Nanobody variants against a Micromonospora cupin

The target was a cupin type-2 domain-containing protein from Micromonospora.

Target sequence: MHRALLPFPSAAPAPFEVARWSVAPKTSNDLDVHRSREVWIIVSGSGTLTWGANQTAVLRAGDIAAFESKVPHQIHNDGPDPLLAISLYWLQEGD

Starting nanobody, numbered sequentially: QVQLQESGGGLVQAGGSLRLSCAASGNILSGNSMGWYRQAPGKEREFVAAIFGNGETDYADSVKGRFTISRDNAKNTVYLQMNSLKPEDTAVYYCASGKGAYWGQGTQVTVSS

This is the structural model for those sequences.
Amino acid sequence: MHRALLPFPSAAPAPFEVARWSVAPKTSNDLDVHRSREVWIIVSGSGTLTWGANQTAVLRAGDIAAFESKVPHQIHNDGPDPLLAISLYWLQEGD
Amino acid sequence: QVQLQESGGGLVQAGGSLRLSCAASGNILSGNSMGWYRQAPGKEREFVAAIFGNGETDYADSVKGRFTISRDNAKNTVYLQMNSLKPEDTAVYYCASGKGAYWGQGTQVTVSS
Repeated sequence: MHRALLPFPSAAPAPFEVARWSVAPKTSNDLDVHRSREVWIIVSGSGTLTWGANQTAVLRAGDIAAFESKVPHQIHNDGPDPLLAISLYWLQEGD
Repeated sequence: QVQLQESGGGLVQAGGSLRLSCAASGNILSGNSMGWYRQAPGKEREFVAAIFGNGETDYADSVKGRFTISRDNAKNTVYLQMNSLKPEDTAVYYCASGKGAYWGQGTQVTVSS
């Protein structure tokens, strides 16, 4: 059995969302642009992040990226293994 | 195993309306964000709308004020109400959970002038 992931038990929902996602070798995820702010935590693998107008960086396991509201972002997995990541994202008042 | 199934697409005249549905099987809607994305021919799939576990909503600028996302947890279903449709809204619309952990098969929306 894989570990069951439970939402926060709560009388009120958490003020953020959490997602686990992956990018297959030699592919990219979707180019994403949204009002919500977002943090990526790279769990394993590596990839080339593109964000903003034309910024790029290589992300590896243990790296953390943060995106302000409406900053475009996308990652391409150039490697032979899946890139695994966790996102935290939320809507901030005033955005 | 989670499965998402979109429905409600079709052909509509500009200025018209459609309501898309995304039925989820499995225990997914409570506490998780759900969203709609769309892909027009020759373009990358783009964000359209999201509804968060706390009920807040987010929209792409191109649809804000015209589209409304909502959720009925009793029916395990997410909706996208699309009003004032334009030809540029023509695309395959996909339902997604979270940041795309699960995707539906898509439903075609075609807006004619």

All structures were computer models, and effects on binding were predicted from them rather than measured.

The first variant had methionine in place of Gly98, a binder CDR3 residue that grazed the target's Ala19 and Tyr89. It was predicted to weaken binding and was dropped. No reliable pose emerged, perhaps because a long side chain did not fit there.

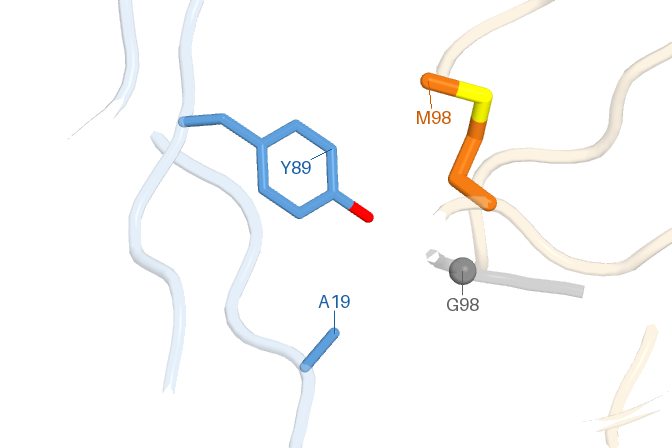
Methionine in place of Gly98 near target Ala19 and Tyr89, with the old residue gray, the new one orange and target residues blue. In every panel, a dashed line is a polar contact in that particular model; the discussion ignores those that don't recur across predictions.

Next came alanine in place of Ser33 in CDR1 and serine in place of Ala101 in CDR3. Ser33 had packed against and hydrogen-bonded to target Glu17 and Tyr89, while Ala101 brushed target Arg20. The modelled interface improved, and this became the working design. Ala33 kept the packing and the backbone bond to Glu17, giving up the bond to Tyr89. Ser101 hydrogen-bonded to Arg20's backbone, and binder Lys99 gained packing against target Glu38. The new bond may have helped, but neither mutation was tried alone.

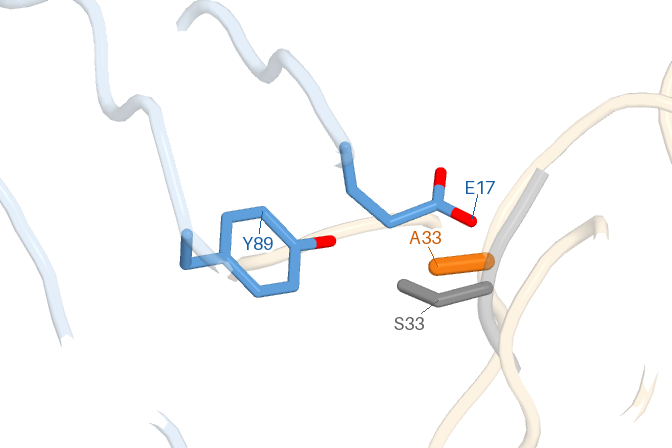
Alanine in place of Ser33, with target Glu17 and Tyr89.

Valine was tried in place of Phe52, whose CDR2 ring lay against target Glu17, Tyr89, Trp90 and Leu91. The result was a large predicted loss, with no dependable pose. Valine was probably too short to cover this largely hydrophobic patch.

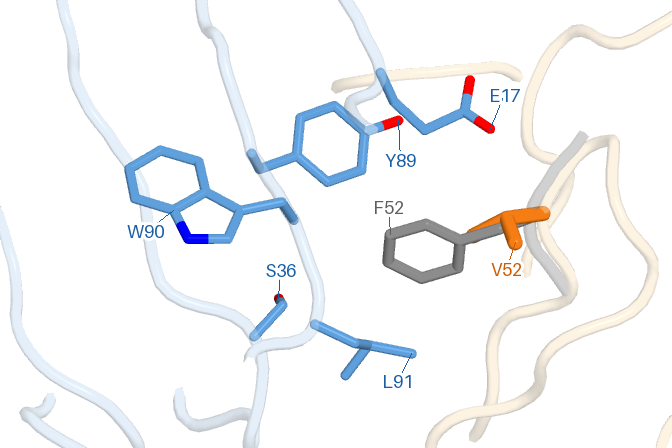
Valine in place of Phe52, overlaid on the earlier pose with target Glu17, Tyr89, Trp90 and Leu91.

Another variant combined tryptophan in place of Phe52 with aspartate in place of Asn32, a CDR1 residue lightly touching target Glu17 and Val18. It badly underperformed in silico and could not be placed with confidence. The larger ring may have crowded phenylalanine's site, or the new negative charge may have repelled Glu17.

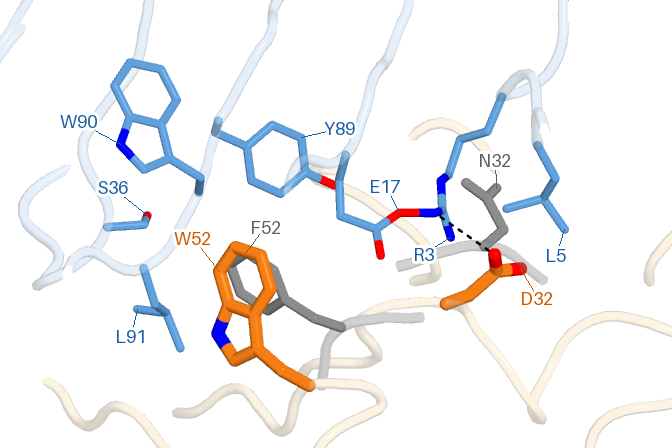
Tryptophan in place of Phe52 and aspartate in place of Asn32, with target Glu17, Tyr89, Trp90 and Leu91.

Tryptophan in place of Asp58 altered a CDR2 residue that hydrogen-bonded to the backbone of target Arg35 and Ser36, formed a salt bridge with Arg35, and packed against Arg35 and Leu91. This was predicted to be very harmful. The pose became uncertain, plausibly because a bulky ring could not replace a small carboxylate accepting hydrogen bonds from the target loop.

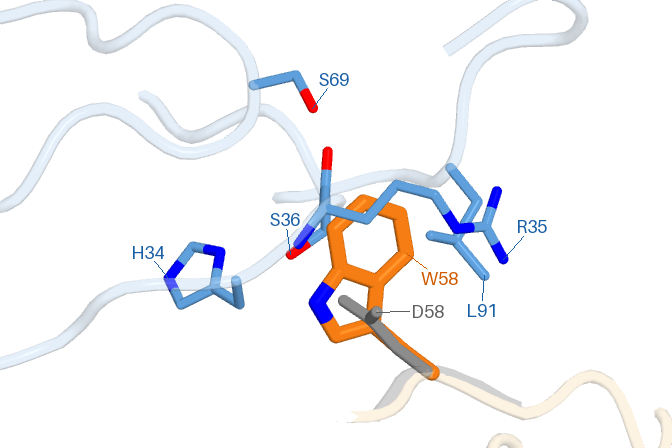
Tryptophan in place of Asp58, overlaid on the earlier pose with target Arg35, Ser36 and Leu91.

Histidine in place of Asn32 was paired with glycine in place of Ser101. The asparagine had skimmed target Glu17 and Val18, and the serine had bonded to the backbone of target Arg20. Predicted binding weakened sharply, leaving no credible pose. Glycine lacked the serine's hydroxyl, but histidine's added bulk could equally have been responsible.

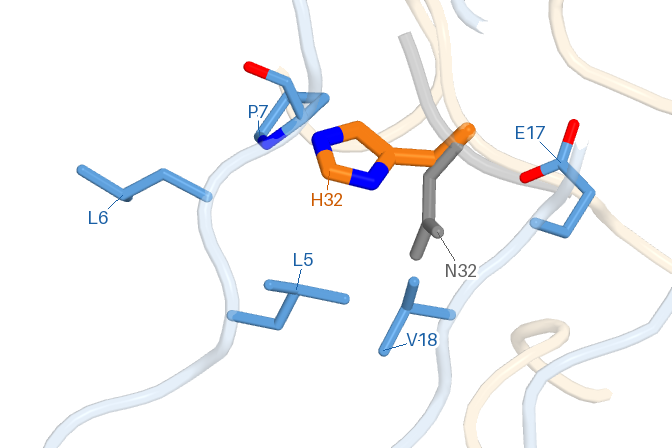
Histidine in place of Asn32, overlaid on the earlier pose with target Glu17 and Val18.

A further pair put phenylalanine in place of Ala33, which sat against target Glu17 and Tyr89, and glycine in place of Asp58, the partner of target Arg35 and Ser36. The modelled interface deteriorated severely, and the binder had no settled position. Crowding at position 33, removal of the carboxylate, or both could have explained this.

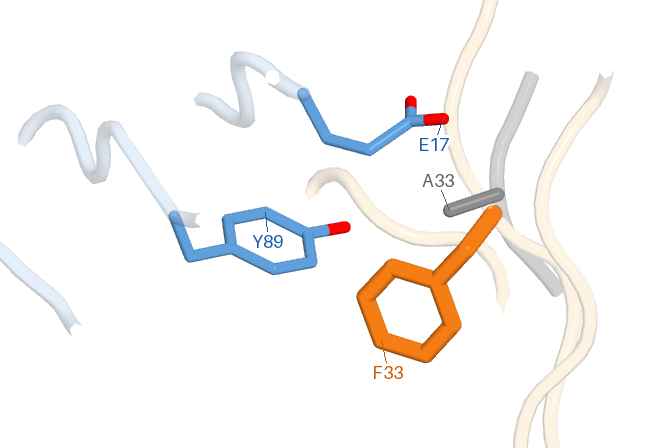
Phenylalanine in place of Ala33, overlaid on the earlier pose with target Glu17 and Tyr89.

Tyrosine went in place of Asn54, a CDR2 residue making only glancing contact with target Pro13 and Glu17. A large predicted loss followed. The ring packed against target Pro15, while binder Glu56 lost its packing on target Leu91. Accommodating tyrosine may have shifted CDR2, although these contacts hardly explained so large an effect.

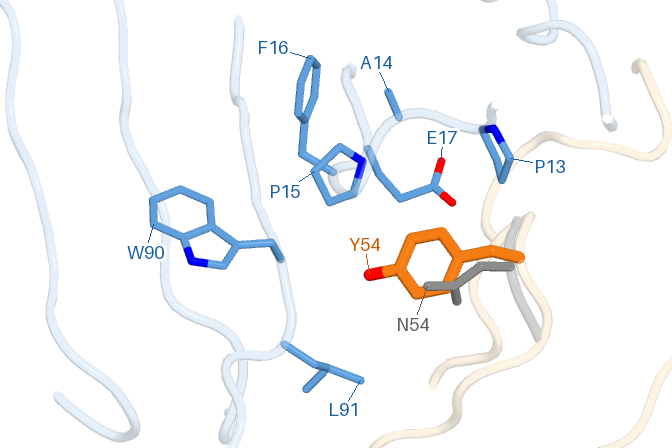
Tyrosine in place of Asn54, with target Pro13, Pro15, Glu17 and Leu91.

Glycine in place of Glu56 removed a CDR2 side chain that rested on target Leu91. It was predicted to strengthen binding and was carried into the working design. Gly56 scarcely reached Leu91, but binder Asp58 gained packing on target His34 and another hydrogen bond to target Ser36. The added flexibility may have let Asp58 settle more closely against that loop.

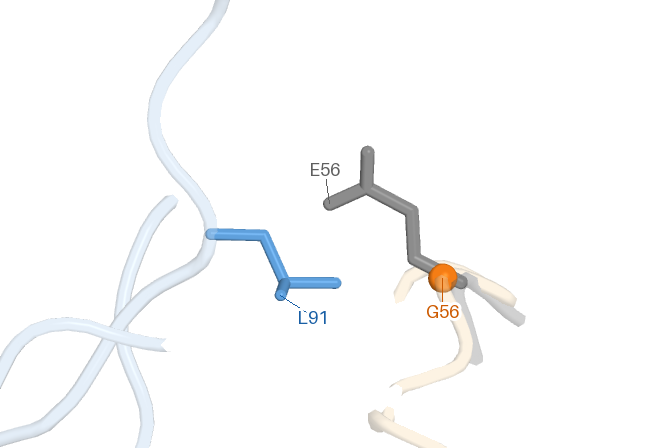
Glycine in place of Glu56, with target Leu91.

Phenylalanine was then put in place of Tyr102, a CDR3 residue packed against target Arg3. Predicted binding was essentially unchanged, and the working design kept tyrosine. The new ring lay against target Ala4 instead, suggesting that the hydroxyl contributed little.

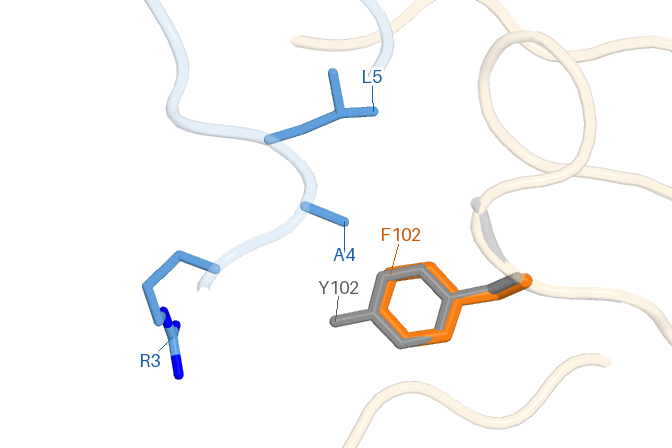
Phenylalanine in place of Tyr102, with target Arg3 and Ala4.

Arginine in place of Lys99 changed a CDR3 residue that packed on target Ala19 and Tyr89, hydrogen-bonded to His34 and formed a salt bridge with Glu38. This variant outperformed the working design in silico and replaced it. Arg99 retained the salt bridge, hydrogen-bonded to both His34 and Ser36, and packed against His34, Glu38 and Tyr89. Binder Phe47 also gained a backbone-to-backbone bond with target Leu31. Arginine's broad guanidinium group probably reached more polar partners while preserving the positive charge.

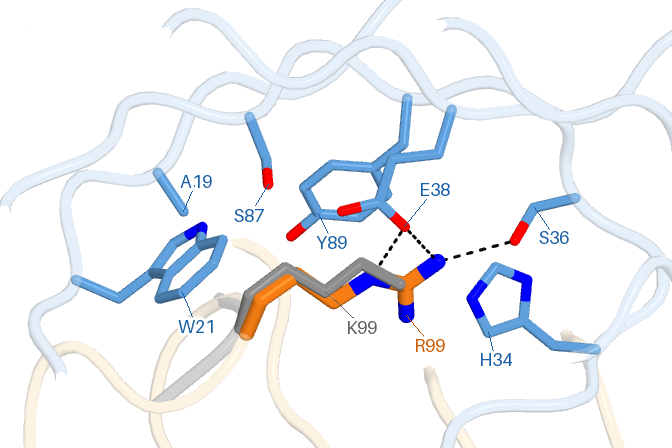
Arginine in place of Lys99, with target His34, Ser36, Glu38 and Tyr89.

Valine in place of Phe52 was tried on this updated design, where the ring still contacted target Glu17, Tyr89, Trp90 and Leu91. It was predicted to weaken binding greatly, again without a reliable pose. The gains elsewhere apparently could not compensate for the missing ring.

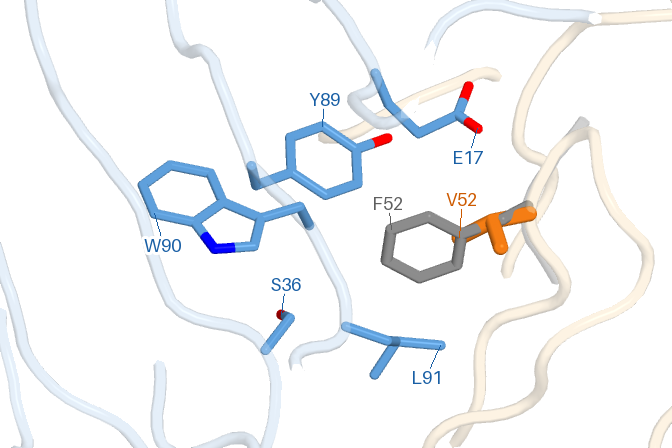
Valine in place of Phe52, with target Glu17, Tyr89, Trp90 and Leu91.

Lysine in place of Gly53 in CDR2 came together with isoleucine in place of Ser101. Gly53 had hydrogen-bonded through its backbone to target Glu17, and Ser101 to the backbone of target Arg20. The pair was predicted to be strongly harmful. Lys53 kept its backbone bond and added packing and a salt bridge with Glu17, while Ile101 traded the hydrogen bond for packing on target Ala19 and Arg20. In the binder's framework, however, Tyr37 lost its packing on target Asp30, and Arg45 and Phe47 lost their backbone bonds to target Leu31. Either mutation may have tilted the binder away from that loop.

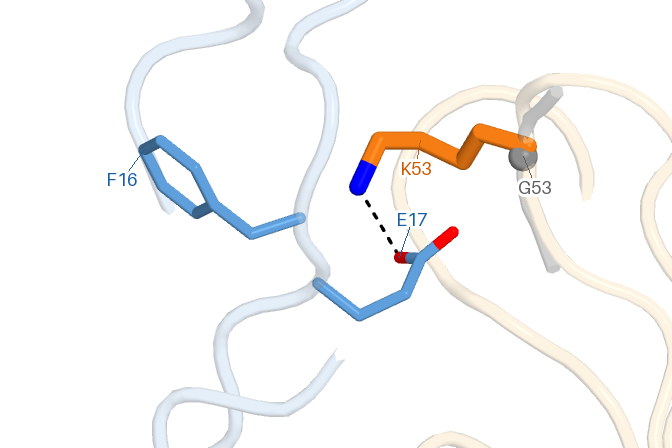
Lysine in place of Gly53, with target Phe16 and Glu17.

Leucine was tried in place of Asp58, which by then packed on target His34, Arg35 and Leu91 and hydrogen-bonded to Arg35 and Ser36. The modelled interface deteriorated drastically, and no convincing pose remained. Leucine is close to aspartate in size, so the missing polar group was a likelier cause than bulk.

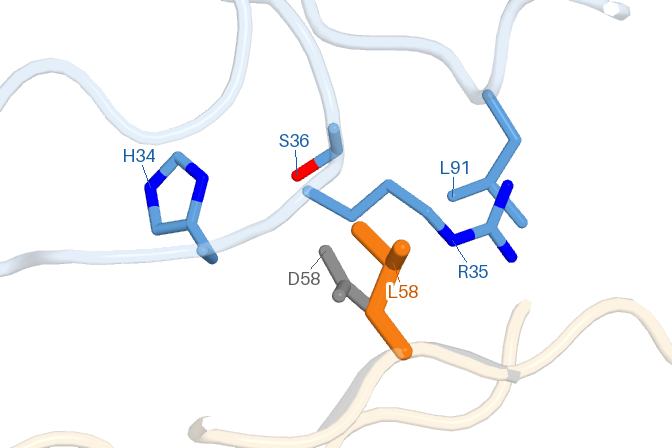
Leucine in place of Asp58, overlaid on the earlier pose with target His34, Arg35, Ser36 and Leu91.

Isoleucine in place of Thr57 changed a CDR2 residue whose backbone hydrogen-bonded to target Arg35. The mutation was predicted to be harmless but offered no clear gain, so threonine stayed. The bond persisted, presumably because it did not depend on the side chain.

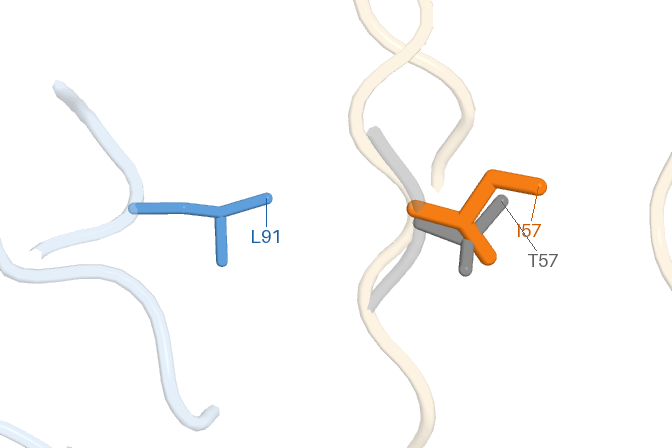
Isoleucine in place of Thr57, with target Leu91.

Aspartate in place of Ser101 put a carboxylate where a hydroxyl had bonded to the backbone of target Arg20. This gave a large predicted loss. Asp101 only grazed Arg20, forming no salt bridge, and binder Arg45 and Phe47 lost their backbone bonds to target Leu31. Aspartate probably could not reproduce the small, neutral hydroxyl's interaction.

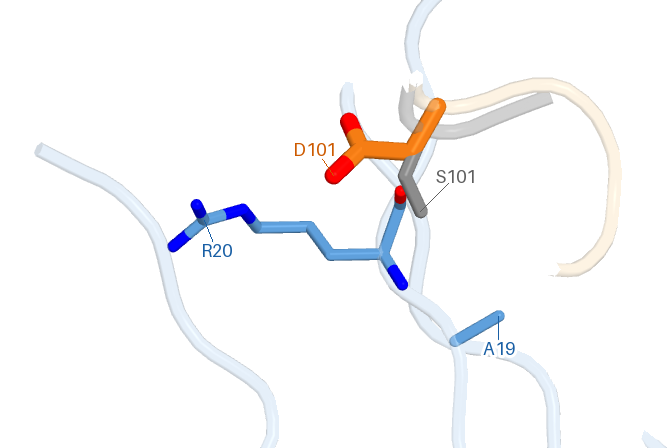
Aspartate in place of Ser101, with target Ala19 and Arg20.

Methionine was put in place of Arg99, the hydrogen-bond partner of target His34 and Ser36 and salt-bridge partner of Glu38. The variant underperformed heavily in silico. Met99 still packed on His34, Glu38 and Tyr89 but made none of the polar bonds. Binder Phe47 lost its bond to target Leu31, and binder Asp58 lost a bond to Ser36 while regaining a salt bridge with target Arg35. Filling the space without charge or hydrogen-bond donors appeared insufficient.

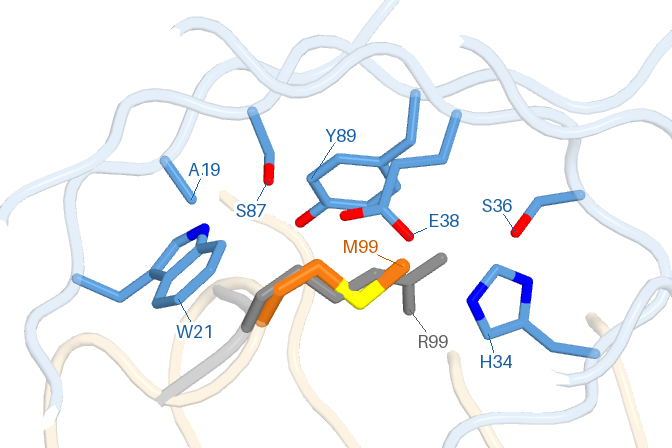
Methionine in place of Arg99, with target His34, Ser36, Glu38 and Tyr89.

The best design overall carried Ala33, Gly56, Arg99 and Ser101. It had a confidently modelled interface and far outperformed the starting nanobody in silico.

Final sequence: QVQLQESGGGLVQAGGSLRLSCAASGNILSGNAMGWYRQAPGKEREFVAAIFGNGGTDYADSVKGRFTISRDNAKNTVYLQMNSLKPEDTAVYYCASGRGSYWGQGTQVTVSS

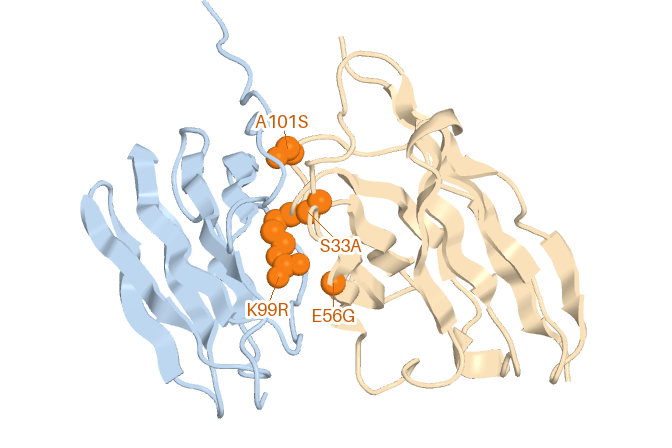
The final complex, with the target pale blue, the binder pale orange and the mutated side chains as orange spheres.

The predictions favored a binder with phenylalanine at position 52 covering target Tyr89, Trp90 and Leu91, and aspartate at 58 bonding to target Arg35 and Ser36. They also favored a positive hydrogen-bond donor at 99, preferably arginine, facing target His34, Ser36 and Glu38. Glycine suited positions 56 and 98. Alanine at 33 and serine at 101 were favored as a pair, while 57 and 102 tolerated the substitutions tried. The framework contributed too, with binder Tyr37, Arg45 and Phe47 holding target Asp30 and Leu31, and binder Asp61 pairing with target Lys70.

The models argued against shrinking the ring at 52, putting hydrophobic residues at 58 or 99, adding bulk at 54 or 98, and placing aspartate at 101. New local contacts did not ensure a predicted gain, particularly when the framework's backbone bonds to target Leu31 were lost.